The binder covered a largely helical, acidic face of a barnase inhibitor from Cytophagia, where aspartates and glutamates surrounded patches of leucine and tryptophan and extended into the flanking loops.

Target sequence: MANIILLSSEQGLTNFKNYKLAQIDGNKSQTLSDFYNEIEKALNLPDFEPDMELLDGLLNDLSWIRQANIAIYITHFDAFLAREKEKKMVELLSLLDATAEDWKWLDEDDDIPKKNIKILIQHSERATVILEKEEIAFITM

Starting binder, an 86-residue miniprotein: GPGGIPMTPRRQKDIRQFIRHLKRAAFETRGRAQRFAITRLHYQLGFLRHIERKSRGGIRQAALRLLARLSEVIAEVEPHAERQAQ

Computed backbone of the complex, before any changes:
Amino acid sequence: MANIILLSSEQGLTNFKNYKLAQIDGNKSQTLSDFYNEIEKALNLPDFEPDMELLDGLLNDLSWIRQANIAIYITHFDAFLAREKEKKMVELLSLLDATAEDWKWLDEDDDIPKKNIKILIQHSERATVILEKEEIAFITM
Amino acid sequence: GPGGIPMTPRRQKDIRQFIRHLKRAAFETRGRAQRFAITRLHYQLGFLRHIERKSRGGIRQAALRLLARLSEVIAEVEPHAERQAQ
């Protein structure tokens, strides 16, 4: 299954009921700075100094989260990073996709359980166009 | 936990494997995928510097060893990528 899933309706969330849902409201995440504040709250990021470097490191750690299944759910995607240049949106989406993919390659052991990460996006034409243009794999539910 | 991000033996192993994965990607791909792999290596510099700055003792020393290895990897992959871009 692809790492990024466009949800045509909230009913699609029933497929993720055993996931910790980290909701990111696009209306509150119109700049990258605002997004950092929202993701810090949604995932309870420890010791976060807002930048891509720490975000990447923390998303590949997740040791403070008990749940093995984590879904980052972005709503109101038309507003999400709408005040940033598109290349920042692409950089962030690429990071999220890469994070979810990297966890699939981690060997599980008895001490540190493997995480399962999904990126859920409230369906929008804007999201579809960007993901297709940048050749980032996704499915629609 | 208090004082920062834990640097357990498991986390150190995962970071070493991740650096190897990114190094492989930087040598085996071209174009956008290659540039992104190199960007992720630079992100790891920032992450490890943050841990080093916030930590003491064995945790700090582990971060310094990983930073040294990561710097070697970056020095190896960047000239390779530059030659391919010409």

All structures and binding outcomes here were predicted by computer, and none was measured. Each variant was built on, and compared with, the best design so far, called the incumbent.

## Variant 1

Phe36Val/Gln44Ser left predicted affinity essentially unchanged. In the binder's second helix, Phe36 had rested against target Ser94, Leu95 and Ala98, whereas valine only grazed Ser94 and Ala98. Ser44 lost the glutamine's faint contact with target Asp56 and Gly57. Binder Arg40 gained hydrogen bonds to target Asn60 and Thr99, possibly compensating.

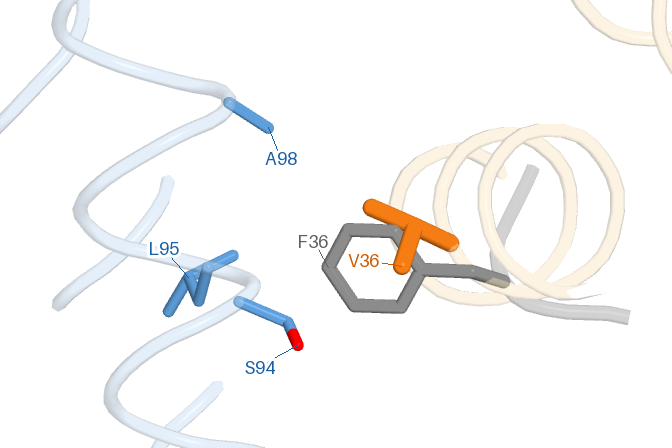
Phe36Val near target Ser94, Leu95 and Ala98, with the old side chain gray, the new one orange and target residues blue. These views use one predicted model apiece and draw its polar contacts as dashes; a bond that most other predictions lack is treated as absent in the text.

## Variant 2

Computed binding went down with Arg40Lys/His50Met. On the second helix, Arg40 had formed salt bridges with target Asp56 and Asp102, while His50 hydrogen-bonded to target Asp47. The variant could not be placed reliably, so its contacts were unknown. Lysine's shorter reach or the loss of histidine's polar ring could each have mattered.

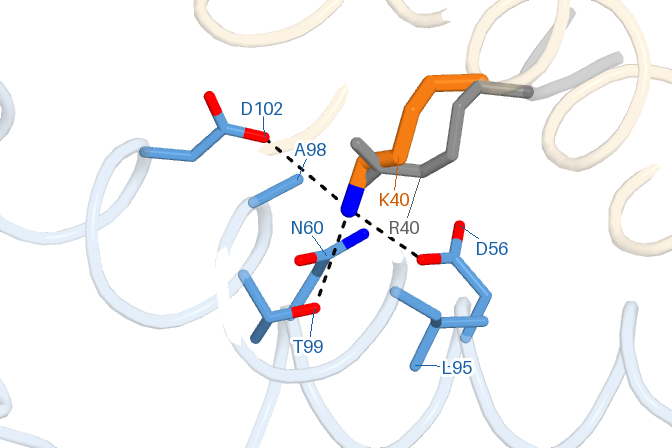
Arg40Lys with target residues including Asp56, Leu95 and Asp102.

## Variant 3

Asp14Arg increased predicted affinity greatly. The first-helix aspartate had merely brushed target Leu106. Arginine lay against target Trp103, Leu106 and Ile112 and hydrogen-bonded to the backbone of Asn60. Its long, positively charged side chain probably suited a hydrophobic patch in acidic surroundings. This variant became the incumbent.

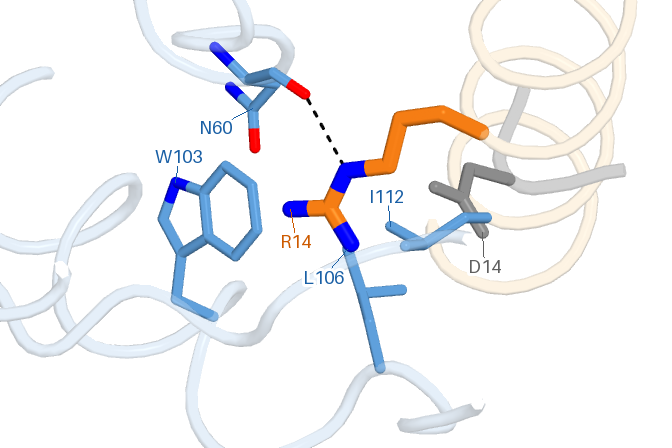
Asp14Arg with target Asn60, Trp103, Leu106 and Ile112.

## Variant 4

Arg20Tyr/Arg32Lys made little difference to computed binding. Neither residue at position 20, in the first helix, engaged the target steadily. In the second helix, Lys32 kept the salt bridge to target Glu134 but lost arginine's hydrogen bond to its backbone, suggesting that charge sufficed there.

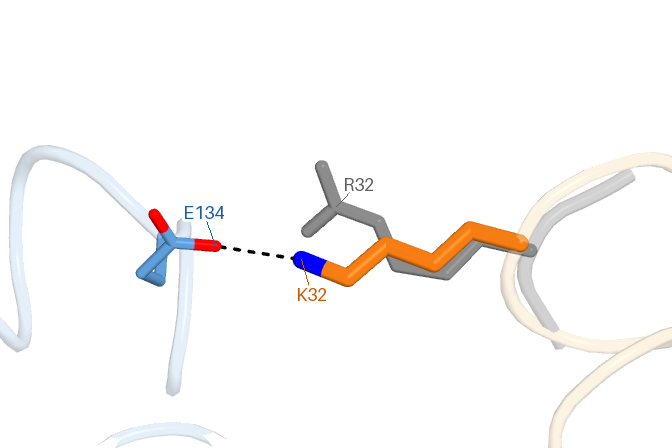
Arg32Lys beside target Glu134.

## Variant 5

Predicted affinity decreased sharply with Arg14Lys/Gln44Asn. Lys14 still lay against target Trp103, Leu106 and Ile112 but lacked the hydrogen bond to the Asn60 backbone. The shorter Asn44 lost the bond that glutamine made to target Asp56 in the incumbent. Preserving charge was evidently not enough, although the two swaps were not separated.

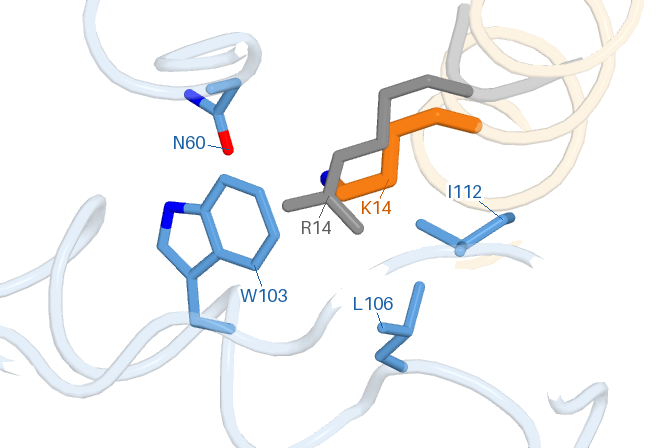
Arg14Lys with target Asn60, Trp103, Leu106 and Ile112.

## Variant 6

Ile5Tyr/Tyr43Leu was expected to reduce affinity. In the binder's opening loop, Tyr5 kept contact with target Leu58 and traded Asp47 for Asp61. On the second helix, Leu43 still met target Met52, Glu53 and Asp56 but, lacking a hydroxyl, lost the hydrogen bond to Glu91. Binder Phe36 also left target Leu95. Either swap could have been responsible.

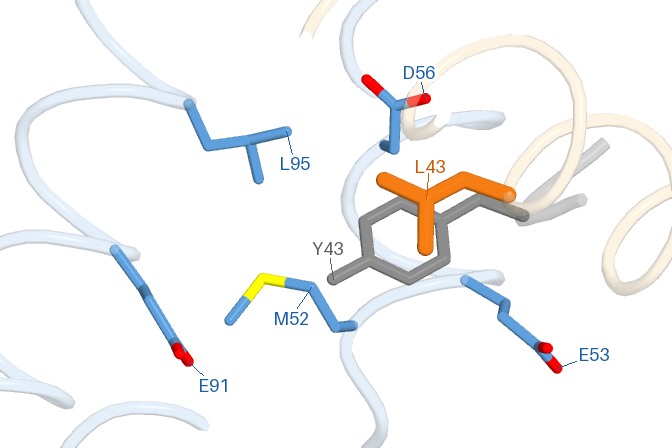
Tyr43Leu with target Met52, Glu53, Asp56, Glu91 and Leu95.

## Variant 7

With Phe18Ala, computed binding went down. The first-helix ring had leaned on target Asn60, while alanine made no lasting contact, and binder Gln44 lost its bond to target Asp56. A methyl group probably left this part of the interface underfilled.

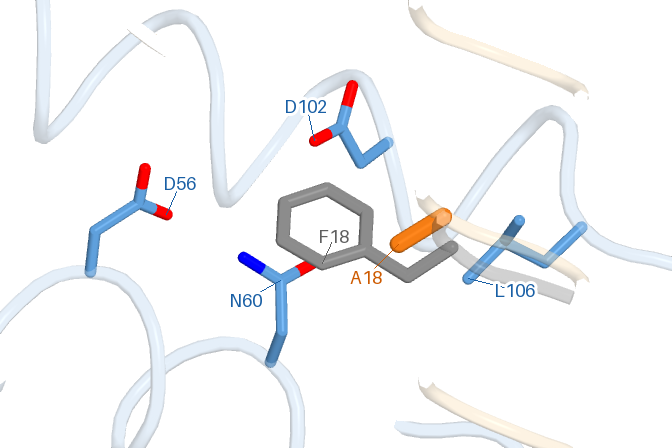
Phe18Ala with target Asp56, Asn60, Asp102 and Leu106.

## Variant 8

Gly58Asp had no appreciable effect on predicted affinity and was not kept. Neither glycine nor aspartate at this third-helix position made steady contact with the target.

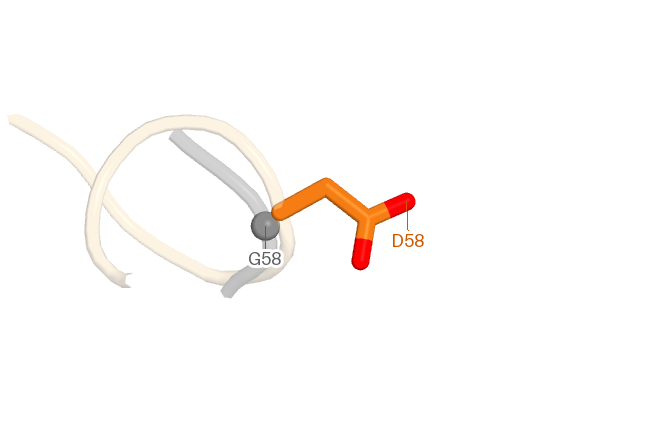
Gly58Asp, with no target residue near enough to draw.

## Variant 9

Phe18His decreased predicted affinity. Histidine gave up the contact with target Asn60 for a hydrogen bond to Asp102 and packing against Trp105. Elsewhere, binder Arg10 and Gln44 lost hydrogen bonds to the target's Asp111 backbone and Asp56, respectively. Together with the alanine result, this suggested a preference for a large nonpolar ring.

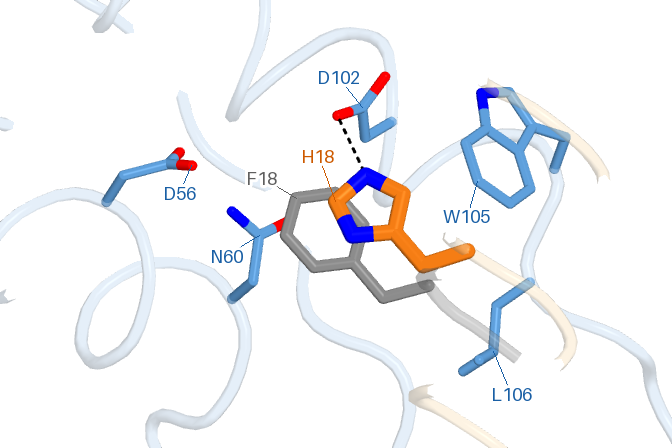
Phe18His with target residues including Asn60, Asp102 and Trp105.

## Variant 10

Computed binding went up with Ala25Lys/Gly58Asp. Where the first-helix alanine had made no stable contact, Lys25 formed a salt bridge with target Asp102, and binder Lys13 gained another with target Asp111. Binder Asp58 remained off the interface and had been neutral alone, so the lysine probably supplied the gain. Both swaps joined Asp14Arg in the incumbent.

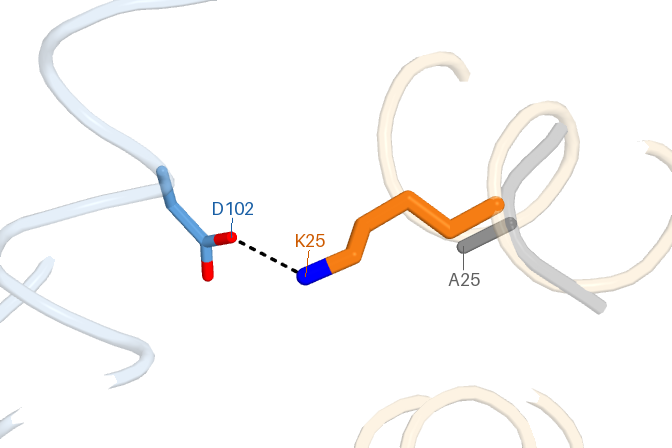
Ala25Lys beside target Asp102.

## Variant 11

Predicted affinity held steady with Lys54Arg. The second-helix lysine had paired with both Asp47 and Glu49 in a target loop. Arginine bridged only to Asp47 but also packed against it, apparently an even exchange.

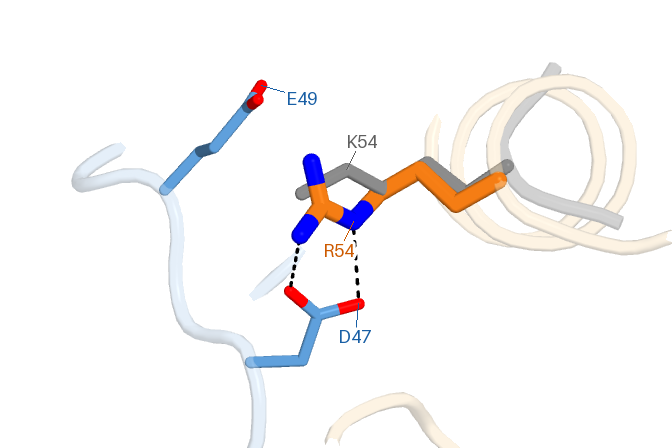
Lys54Arg with target Asp47 and Glu49.

## Variant 12

Arg10Asp left computed binding about where it was. The first-helix arginine had rested on target Asp111 and Ile112, which aspartate only skimmed. Tolerance of a charge reversal suggested that this contact contributed little.

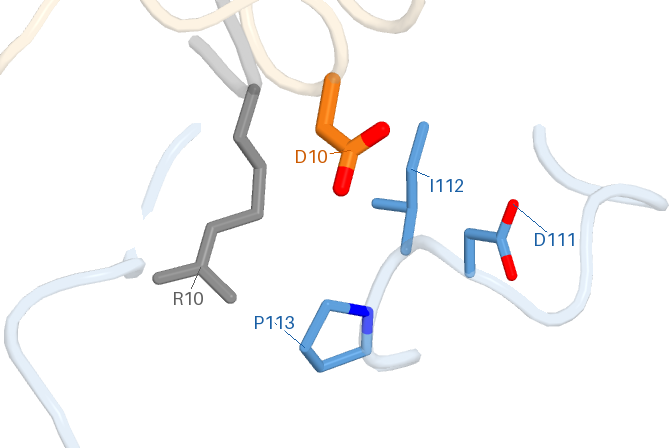
Arg10Asp with target Asp111, Ile112 and Pro113.

## Variant 13

Gln17His was expected neither to enhance nor to reduce affinity. In the first helix, histidine settled against target Leu106 and Asp107, where glutamine had made only glancing contact. Binder Arg10 lost its packing with target Ile112, and the rearrangement brought no net benefit.

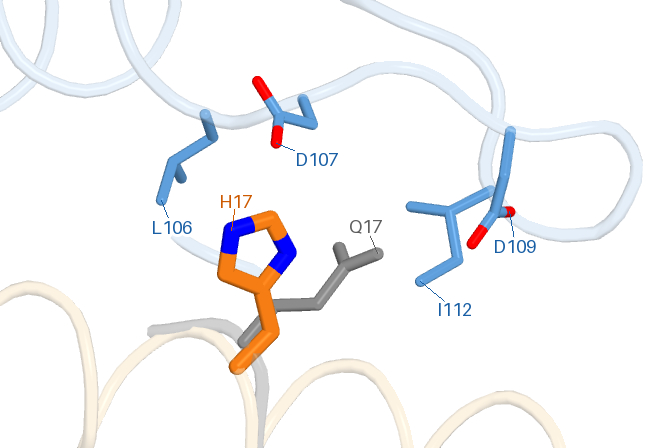
Gln17His with target Leu106, Asp107, Asp109 and Ile112.

## Variant 14

Ile5Trp scarcely moved predicted affinity. Tryptophan retained isoleucine's contact with target Leu58, added Pro46 and Asp61, and hydrogen-bonded to the latter. Binder Arg11 also gained a bond to target Ser63. The contacts did not explain the lack of improvement.

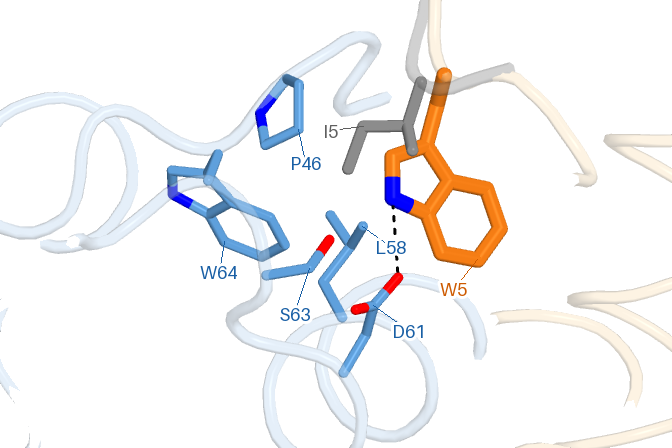
Ile5Trp with target residues including Pro46, Leu58 and Asp61.

## Variant 15

Computed binding stayed level with Gln44Ala. Alanine lost the hydrogen bond to target Asp56, which therefore seemed dispensable. This pointed to Arg14Lys as the likelier cause of the drop in variant 5, though the incumbent had since changed.

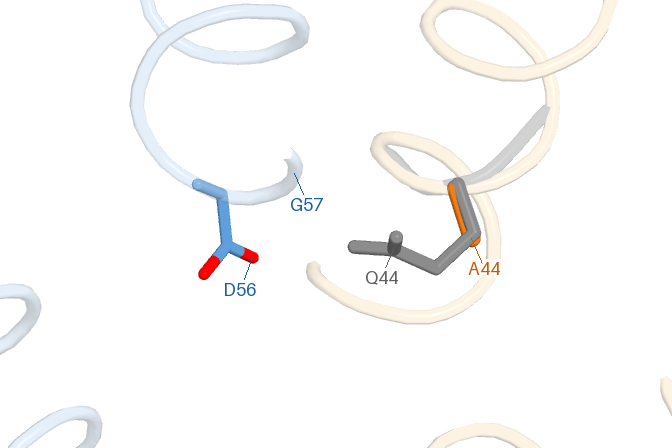
Gln44Ala with target Asp56 and Gly57.

## Variant 16

Arg10Asp/Phe47Tyr gave much the same predicted affinity. On the second helix, Tyr47 stayed against target Gly57 and Leu58, left Leu54 and hydrogen-bonded to Asp61. Binder position 10 shifted from target Asp111 and Ile112 to Pro113. Elsewhere, a salt bridge formed with target Asp107 while those to Glu134 and Asp47 disappeared, so gains and losses may have cancelled.

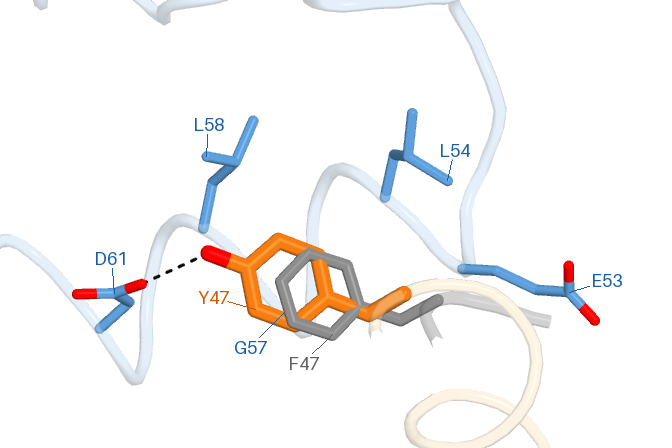
Phe47Tyr with target Glu53, Leu54, Gly57, Leu58 and Asp61.

## Variant 17

Arg40Pro sent computed binding steeply down. Arginine had bridged target Asp56 and Asp102 and lain against Leu95, whereas proline hardly reached Asp56. Binder Phe36 also lost its packing, and binder Arg32 its salt bridge. Besides removing the charge, proline may have distorted the second helix, since it has no backbone hydrogen to donate.

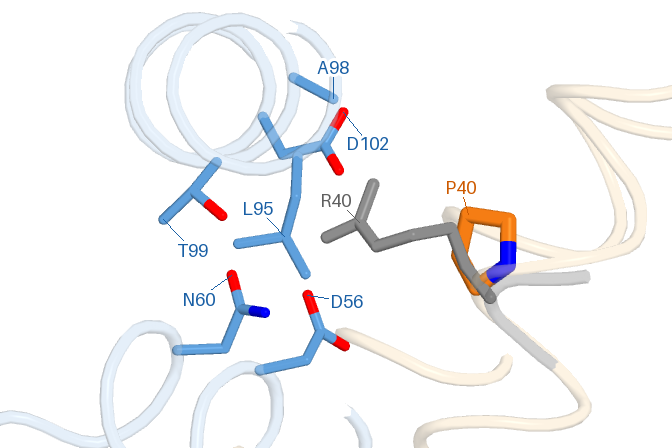
Arg40Pro with target residues including Asp56, Leu95 and Asp102.

## Variant 18

Ile59Asp was expected to enhance affinity. Neither side chain at this third-helix position touched the target steadily. Binder Arg11 gained a hydrogen bond to target Ser63, but neutral variants had shown that too, so the contacts left the gain unexplained. The swap was carried forward.

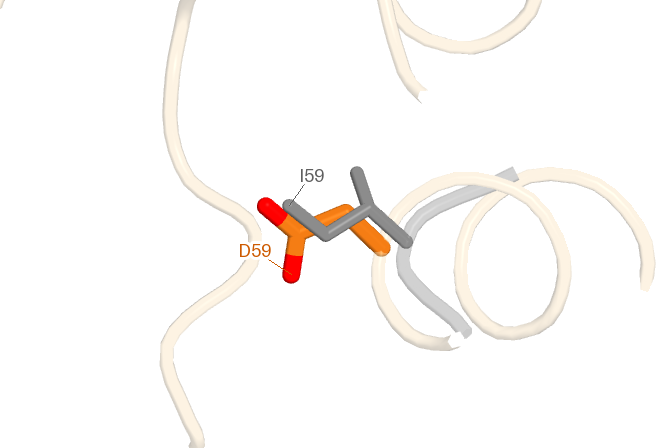
Ile59Asp, with no target residue near enough to draw.

## The best design

The final incumbent, Asp14Arg/Ala25Lys/Gly58Asp/Ile59Asp, ranked far above the start in predicted affinity, and its interface was modelled with confidence.

Final sequence: GPGGIPMTPRRQKRIRQFIRHLKRKAFETRGRAQRFAITRLHYQLGFLRHIERKSRGDDRQAALRLLARLSEVIAEVEPHAERQAQ

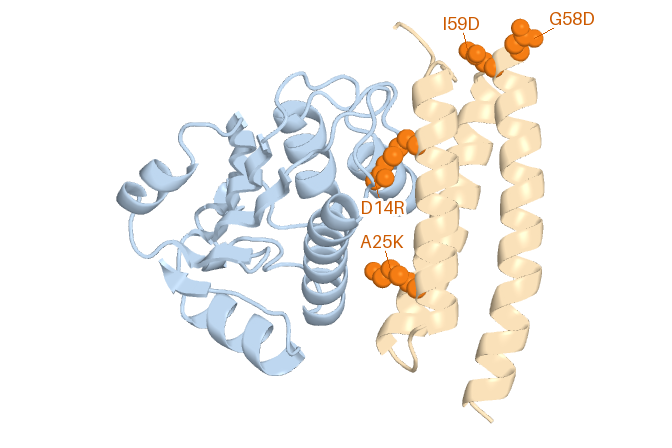
The final complex, with the target pale blue, the binder pale orange and side chains that differ from the start as orange spheres.

## What the target wanted

The predictions favored two helices presenting well-placed positive charges and aromatic rings to this acidic face. On the binder's first helix, that meant arginine at 14, reaching target Asn60 and lying against Trp103 and Ile112, phenylalanine at 18, and lysine at 25 to pair with target Asp102.

On the second helix, they favored arginine at 40, spanning target Asp56 and Asp102. Binder Tyr43 and His50 seemed worth retaining, though each was changed only alongside another swap. Either lysine or arginine served at 32 and 54, and either phenylalanine or tyrosine at 47. Away from the interface, aspartate at 59 was favored for unclear reasons.

The changes to avoid were proline at 40, alanine or histidine at 18, and probably lysine in place of arginine at 14 or 40. Extra contacts at 5 and 17 brought no predicted gain, while positions 10 and 44 tolerated losing theirs.